Interviewer: The target is the bacterial addiction module toxin RelE: MRIYFYETPGGNSPIKKFIDDLPKADQARFLEVIDEIELNGLSASRIIFKPLEGKLWEIKFNSPTSGYRALYVMIEKDLMVWLHAFNKKTQKTPKQDLDLARKRLKEVLR

The starting binder is: SRRELDAVYVSYNILEYLVAQLGPADPKPVKGFERAQDKLEEALDKADRVDDAGGEGAEELYEKLVDDAKEAGDELTDAFNAVVASQ

Backbone model:
């Protein structure tokens, strides 16, 4: 499995900026999650993979300080693109985060 | 144990994947599966929080929460079987 982060037309990575602004323990947890998924795919431990709609999926996991979600699409069998990452505040994905991921999904699939 | 908790996570993800591969299904068993998922997710979150925090008595509480997660995992398997049977 290979993970890529969504990039804006200007070449910026909102997900990288989100992670860089987190506490160090949570940054380390994101790196562990990425490594675990790239190594083990759906057999990754301590990570939940859940379909949302169409091609859009959600990863859920915890850190020492917070809960997180990453919204993603599978482009190919072994290529995962993370569209948006945010703090888990409720059990359901907030509309604003879902709308952002939908917009980015259309950009990636075009 | 941590290995037991890991197995429950893997089971969750496998069962979710299999349900996601099914075609149109009766909504009642599927809603039952979703409720069992929510219960299992809550149990997994509790165990993770205790494992991360540590502290006095944490190991004993952790093992109880792992047992709760295993029980919720068995319920998820039962709910999965109901979805399959409704095919």
């Amino acid at each position: 499995m290979r993970i890529y982060f969504y990039e804006t037309p200007g070449g910026n990575s909102p997900i990288k900026k989100f992670i860089d602004d987190l506490p160090k323990a949570d940054q380390a947890r994101f790196l562990e999650v990425i490594d675990e998924i790239e190594l083990n795919g759906l057999s990754a431990s301590r990570i939940i993979f859940k379909p949302l709609e169409g091609k859009l999926w959600e990863i859920k996991f915890n850190s020492p300080t917070s809960g997180y979600r990453a919204l993603y699409v599978m482009i190919e069998k072994d290529l995962m693109v993370w569209l948006h990452a945010f703090n888990k505040k409720t059990q359901k994905t907030p509309k604003q985060d879902l709308d952002l991921a939908r917009k980015r999904l259309k950009e990636v699939l075009r | 144990s941590r290995r037991e908790l890991d197995a429950v996570y893997v089971s969750y993800n496998i069962l979710e994947y299999l349900v996601a591969q099914l075609g149109p299904a009766d909504p009642k068993p599927v809603k039952g599966f979703e409720r069992a998922q929510d219960k299992l997710e809550e149990a997994l979150d509790k165990a993770d929080r205790v494992d991360d925090a540590g502290g006095e008595g944490a190991e004993e509480l952790y093992e109880k929460l792992v047992d709760d997660a295993k029980e919720a995992g068995d319920e998820l398997t039962d709910a999965f079987n109901a979805v399959v049977a409704s095919q």

All structures and binding outcomes here are computed predictions, with nothing measured experimentally.

The first round puts threonine in place of the binder's Asp6, and asparagine in place of both Tyr12 and Asp38. What happens?

Designer: Predicted binding is reduced, and the binder cannot be placed reliably. Originally, Asp6 and Asp38 form salt bridges with target Arg46 and Lys50, while Tyr12 rests against target Ile48. Losing either charge or the ring could be responsible.

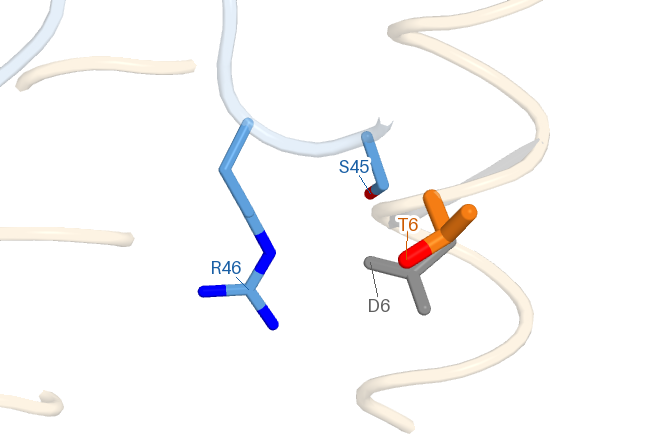
Threonine in place of Asp6, overlaid on the earlier pose by target Ser45 and Arg46, with the old side chain gray, the new orange and target residues blue. Only one of the repeated predictions is pictured each time, with dashes for its possible hydrogen bonds; some don't hold up in repeat predictions, and the text doesn't count them.

Interviewer: What about valine in place of Leu44, in helix 2?

Designer: Predicted binding is essentially unchanged, so the starting design remains the current lead. Leucine only grazes target Ile48, and the shorter valine makes no lasting contact, suggesting this position contributes little.

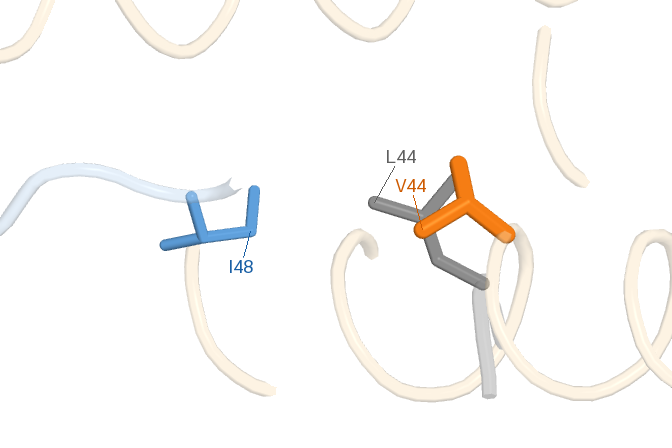
Valine in place of Leu44, with target Ile48.

Interviewer: And valine in place of Leu5, with glutamine in place of Tyr9?

Designer: That comes out behind, with no dependable pose. Both original helix 1 residues lie against target Arg46, and the tyrosine also covers target Ile47 and Ile48. The replacements probably offer too little nonpolar surface.

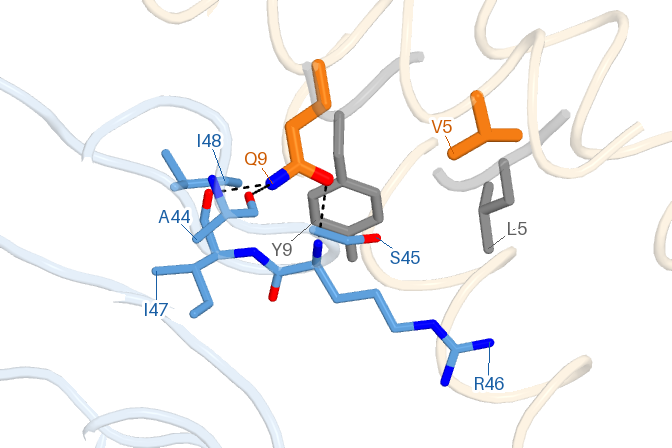
Glutamine in place of Tyr9 and valine in place of Leu5, with target Ala44 through Ile48.

Interviewer: Next is leucine in place of Asp38 and lysine in place of Glu41.

Designer: Predicted binding is reduced, and placement becomes uncertain. Both helix 2 acids pair with target Lys50, and Glu41 also with target Lys60. Removing them and adding a positive charge plausibly turns attraction into repulsion.

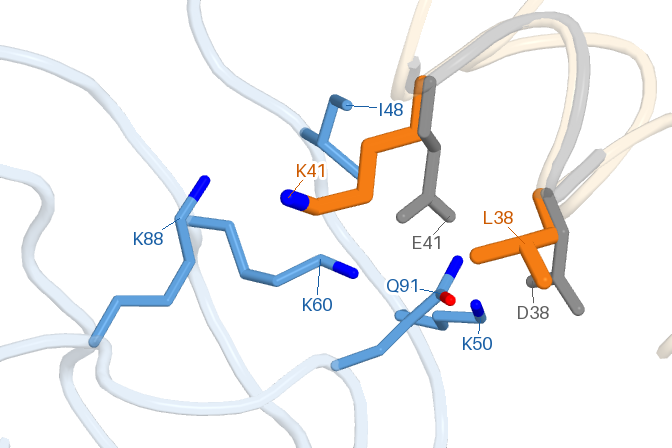
Lysine in place of Glu41 and leucine in place of Asp38, overlaid on the earlier pose by target Ile48, Lys50 and Lys60.

Interviewer: How about proline in place of Arg2, histidine in place of Asn13 and leucine in place of Asp45?

Designer: The variant falls behind and lacks a trustworthy pose. In the current lead, Asn13 hydrogen-bonds to the backbone of target Ile47 and Phe49, and Asp45 to target Asn62. Those bonds may be missed, but the three effects cannot be separated.

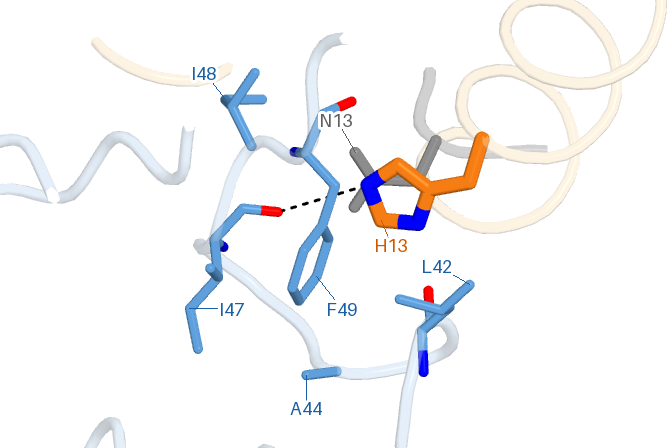
Histidine in place of Asn13, with target Leu42, Ile47 and Phe49.

Interviewer: And tryptophan in place of Asn13, with histidine in place of Asp38?

Designer: Predicted binding is reduced, again without a clear placement. Tryptophan probably cannot reproduce the small amide's bonds to the target backbone, and mostly neutral histidine is a poor partner for target Lys50.

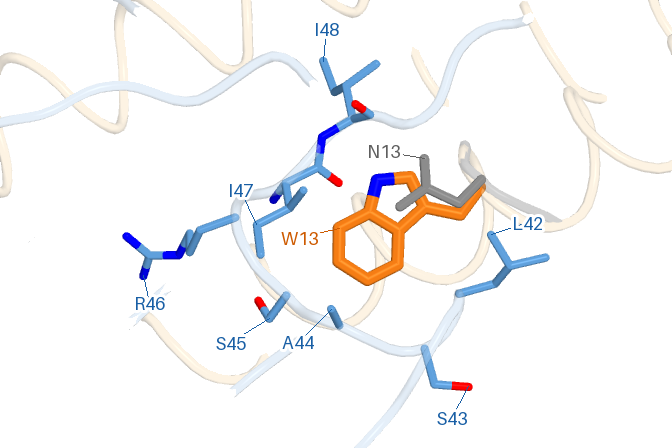
Tryptophan in place of Asn13, overlaid on the earlier pose by target Leu42 through Ile48.

Interviewer: What does glutamine in place of Tyr9 do alone?

Designer: It comes out behind in the prediction. This substitution is enough to leave the pose uncertain, suggesting that the ring's packing across target Arg46, Ile47 and Ile48 anchors helix 1.

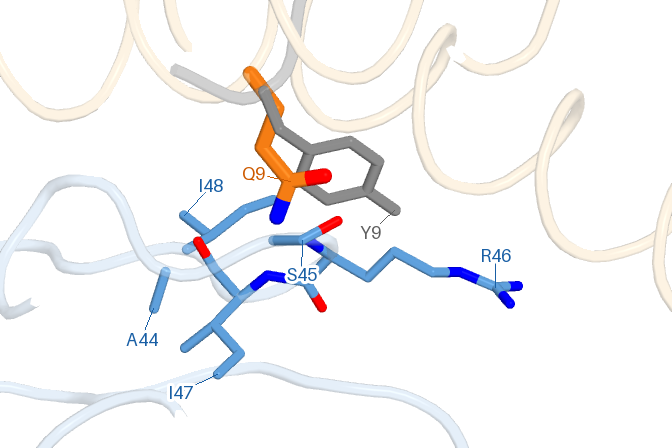
Glutamine in place of Tyr9, with target Ala44 through Ile48.

Interviewer: What about leucine in place of Asp52, in helix 2?

Designer: Predicted binding is greatly improved, making this the current lead. Aspartate only brushes target Ser63 and Pro64, whereas leucine settles against target Asn62 and Ser63. A nonpolar side chain is probably easier to bury here than a charge. The gain comes despite binder Asp6 losing its hydrogen bond to target Ser45.

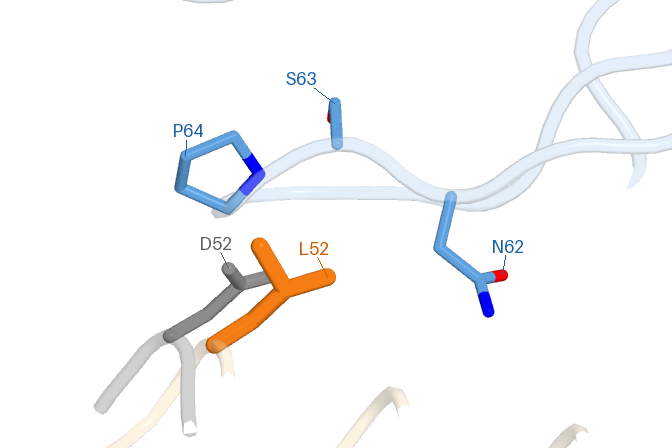
Leucine in place of Asp52, with target Asn62, Ser63 and Pro64.

Interviewer: Next is tryptophan in place of Tyr12 and glutamine in place of Asp38.

Designer: That lands far behind the current lead. Tryptophan still meets target Ile48, but glutamine gives up the salt bridge to target Lys50 and merely skims target Gln91. Binder Tyr9 and Asn13 also change their packing, so either lost charge or added bulk could be responsible.

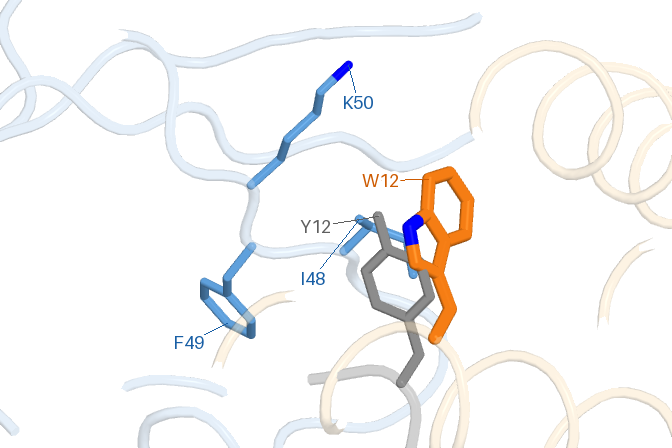
Tryptophan in place of Tyr12, with target Ile48, Phe49 and Lys50.

Interviewer: And asparagine in place of Arg49, in helix 2?

Designer: Predicted binding is sharply reduced. Arginine lies against target Asn62 and hydrogen-bonds to it, while asparagine hardly reaches it. That reach apparently outweighs any repulsion from nearby target Lys88.

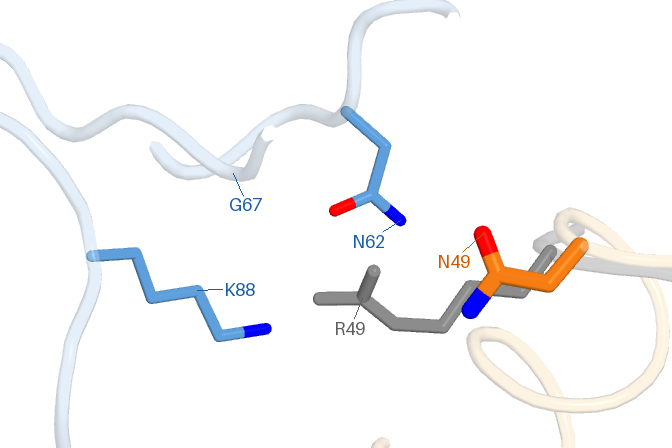
Asparagine in place of Arg49, with target Asn62, Gly67 and Lys88.

Interviewer: What follows from methionine in place of Tyr17, alanine in place of Gln37 and glutamate in place of Asp48?

Designer: Predicted binding is improved, and all three enter the current lead. Methionine keeps the contact with target Leu42. Glutamate retains the hydrogen bond to target Asn62 but trades a salt bridge with target Arg46 for packing. Position 37 has no stable target contact either way. These contacts do not explain the gain.

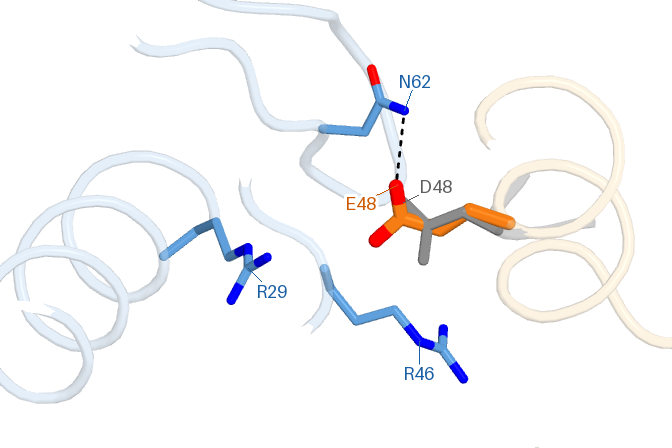
Glutamate in place of Asp48, with target Arg29, Arg46 and Asn62.

Interviewer: How about proline in place of Glu16, lysine in place of Arg35 and glutamate in place of Asp51?

Designer: This comes out far behind, with no reliable pose. In the current lead, Glu16 touches target Pro51, Asp51 pairs with target Arg46, and Arg35 has no regular target partner. Proline disrupting helix 1 is a plausible cause, though this round does not isolate it.

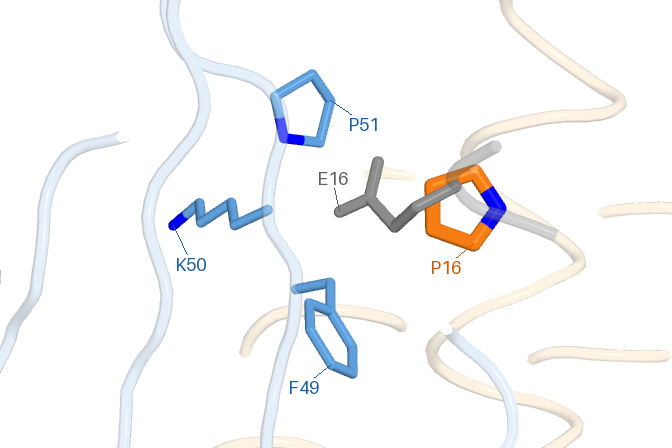
Proline in place of Glu16, with target Phe49, Lys50 and Pro51.

Interviewer: And histidine in place of Asp6?

Designer: The prediction is about level, so aspartate stays. Histidine keeps the packing against target Ser45 but loses the salt bridge to target Arg46. New contacts elsewhere, including binder Asn13 with target Leu42, may compensate.

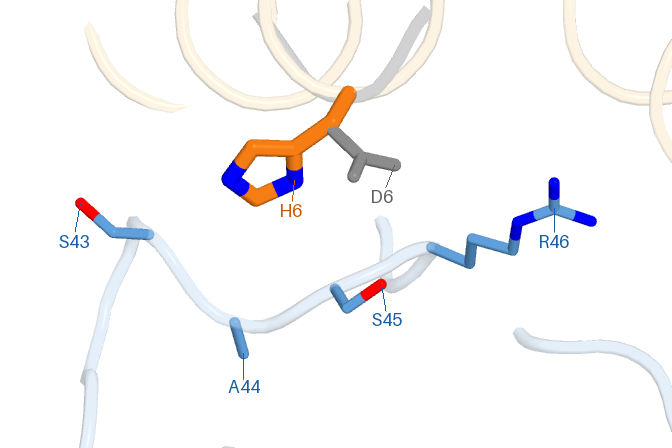
Histidine in place of Asp6, with target Ser43 through Arg46.

Interviewer: What about aspartate in place of Tyr9?

Designer: Predicted binding is greatly reduced. The ring's contacts with target Arg46 through Ile48 disappear, the binder shifts, and aspartate pairs with target Lys88 instead. As with glutamine, a smaller polar residue seems unable to anchor this helix.

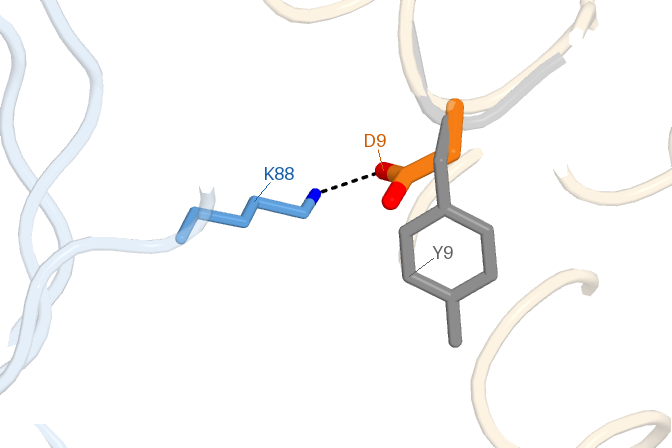
Aspartate in place of Tyr9, with target Lys88 and the old binder overlaid on the new pose.

Interviewer: Next is threonine in place of Glu16 and glutamate in place of Asp51.

Designer: Predicted binding is roughly unchanged, and neither is kept. Threonine still touches target Pro51, and glutamate preserves the salt bridge to target Arg46. This tolerance adds to the suspicion that proline caused the earlier drop.

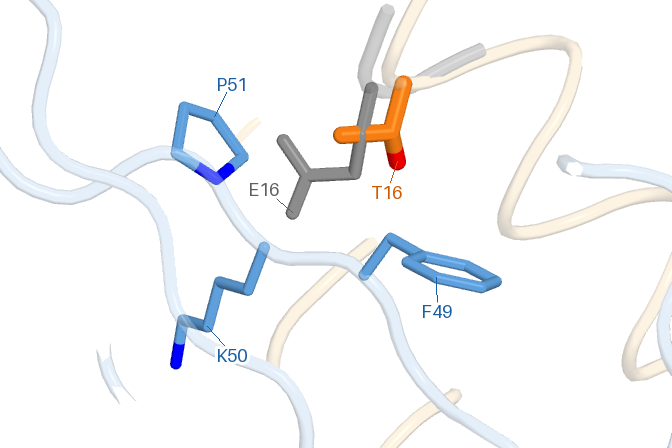
Threonine in place of Glu16, with target Phe49, Lys50 and Pro51.

Interviewer: And phenylalanine in place of Met17, valine in place of Ala20 and lysine in place of Leu44?

Designer: Together they fall far behind, leaving the pose unresolved. In the current lead, Met17 meets target Leu42, Ala20 sits against target Trp57, and Leu44 grazes target Ile48. Crowding or a partly buried charge might be responsible.

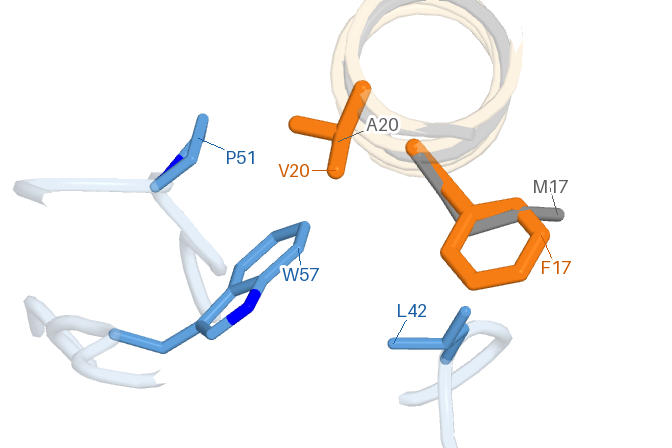
Phenylalanine in place of Met17 and valine in place of Ala20, with target Leu42, Pro51 and Trp57.

Interviewer: What about tyrosine in place of Met17 and aspartate in place of Glu48?

Designer: That comes out ahead and becomes the current lead. Tyrosine reaches target Trp57 as well as Leu42, while aspartate regains the salt bridge to target Arg46 and still bonds to target Asn62. Either could help. Both restore starting residues, which hints that Ala37 contributed to the earlier gain, for reasons the contacts do not show.

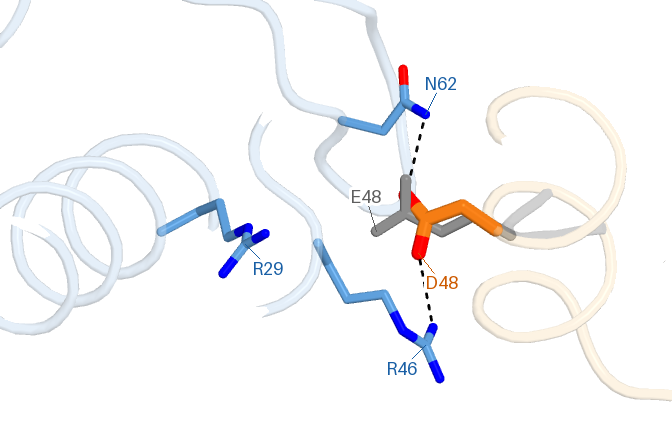
Aspartate in place of Glu48, with target Arg29, Arg46 and Asn62.

Interviewer: Which design ranks best overall?

Designer: That one, with alanine in place of Gln37 and leucine in place of Asp52. It has a confidently modelled interface and is far ahead of the start in predicted binding: SRRELDAVYVSYNILEYLVAQLGPADPKPVKGFERAADKLEEALDKADRVDLAGGEGAEELYEKLVDDAKEAGDELTDAFNAVVASQ

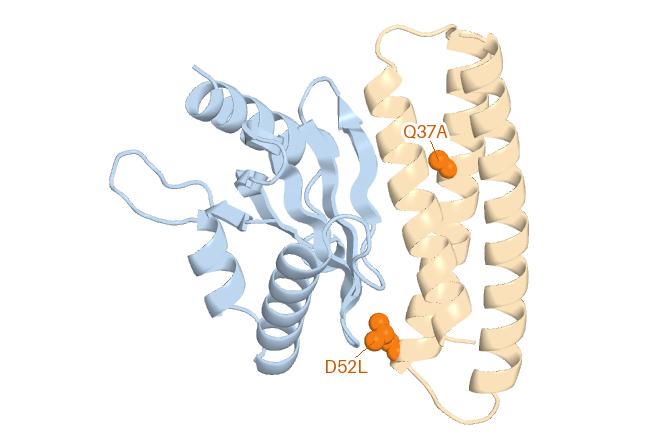
The final complex, with the target pale blue, the binder pale orange and side chains that differ from the start as orange spheres.

Interviewer: What does this target want from a binder?

Designer: On helix 1, the predictions favor aromatic Tyr9 across target Arg46 through Ile48, the best-supported anchor. Combined substitutions also point to a small amide at position 13 for the target backbone, Tyr12 against target Ile48, and Tyr17 with small Ala20 beside target Trp57.

On helix 2, they favor nonpolar Leu52 and long, hydrogen-bonding Arg49 at target Asn62, each supported by a single substitution. Less directly, they favor acids at positions 38 and 41 facing target Lys50 and Lys60, and at 48 and 51 facing target Arg46.

They argue against smaller polar residues at position 9, asparagine at 49 and aspartate at 52. More tentatively, avoid bulky rings at 13, proline within helix 1, and removing or reversing the charges opposite the target's lysines.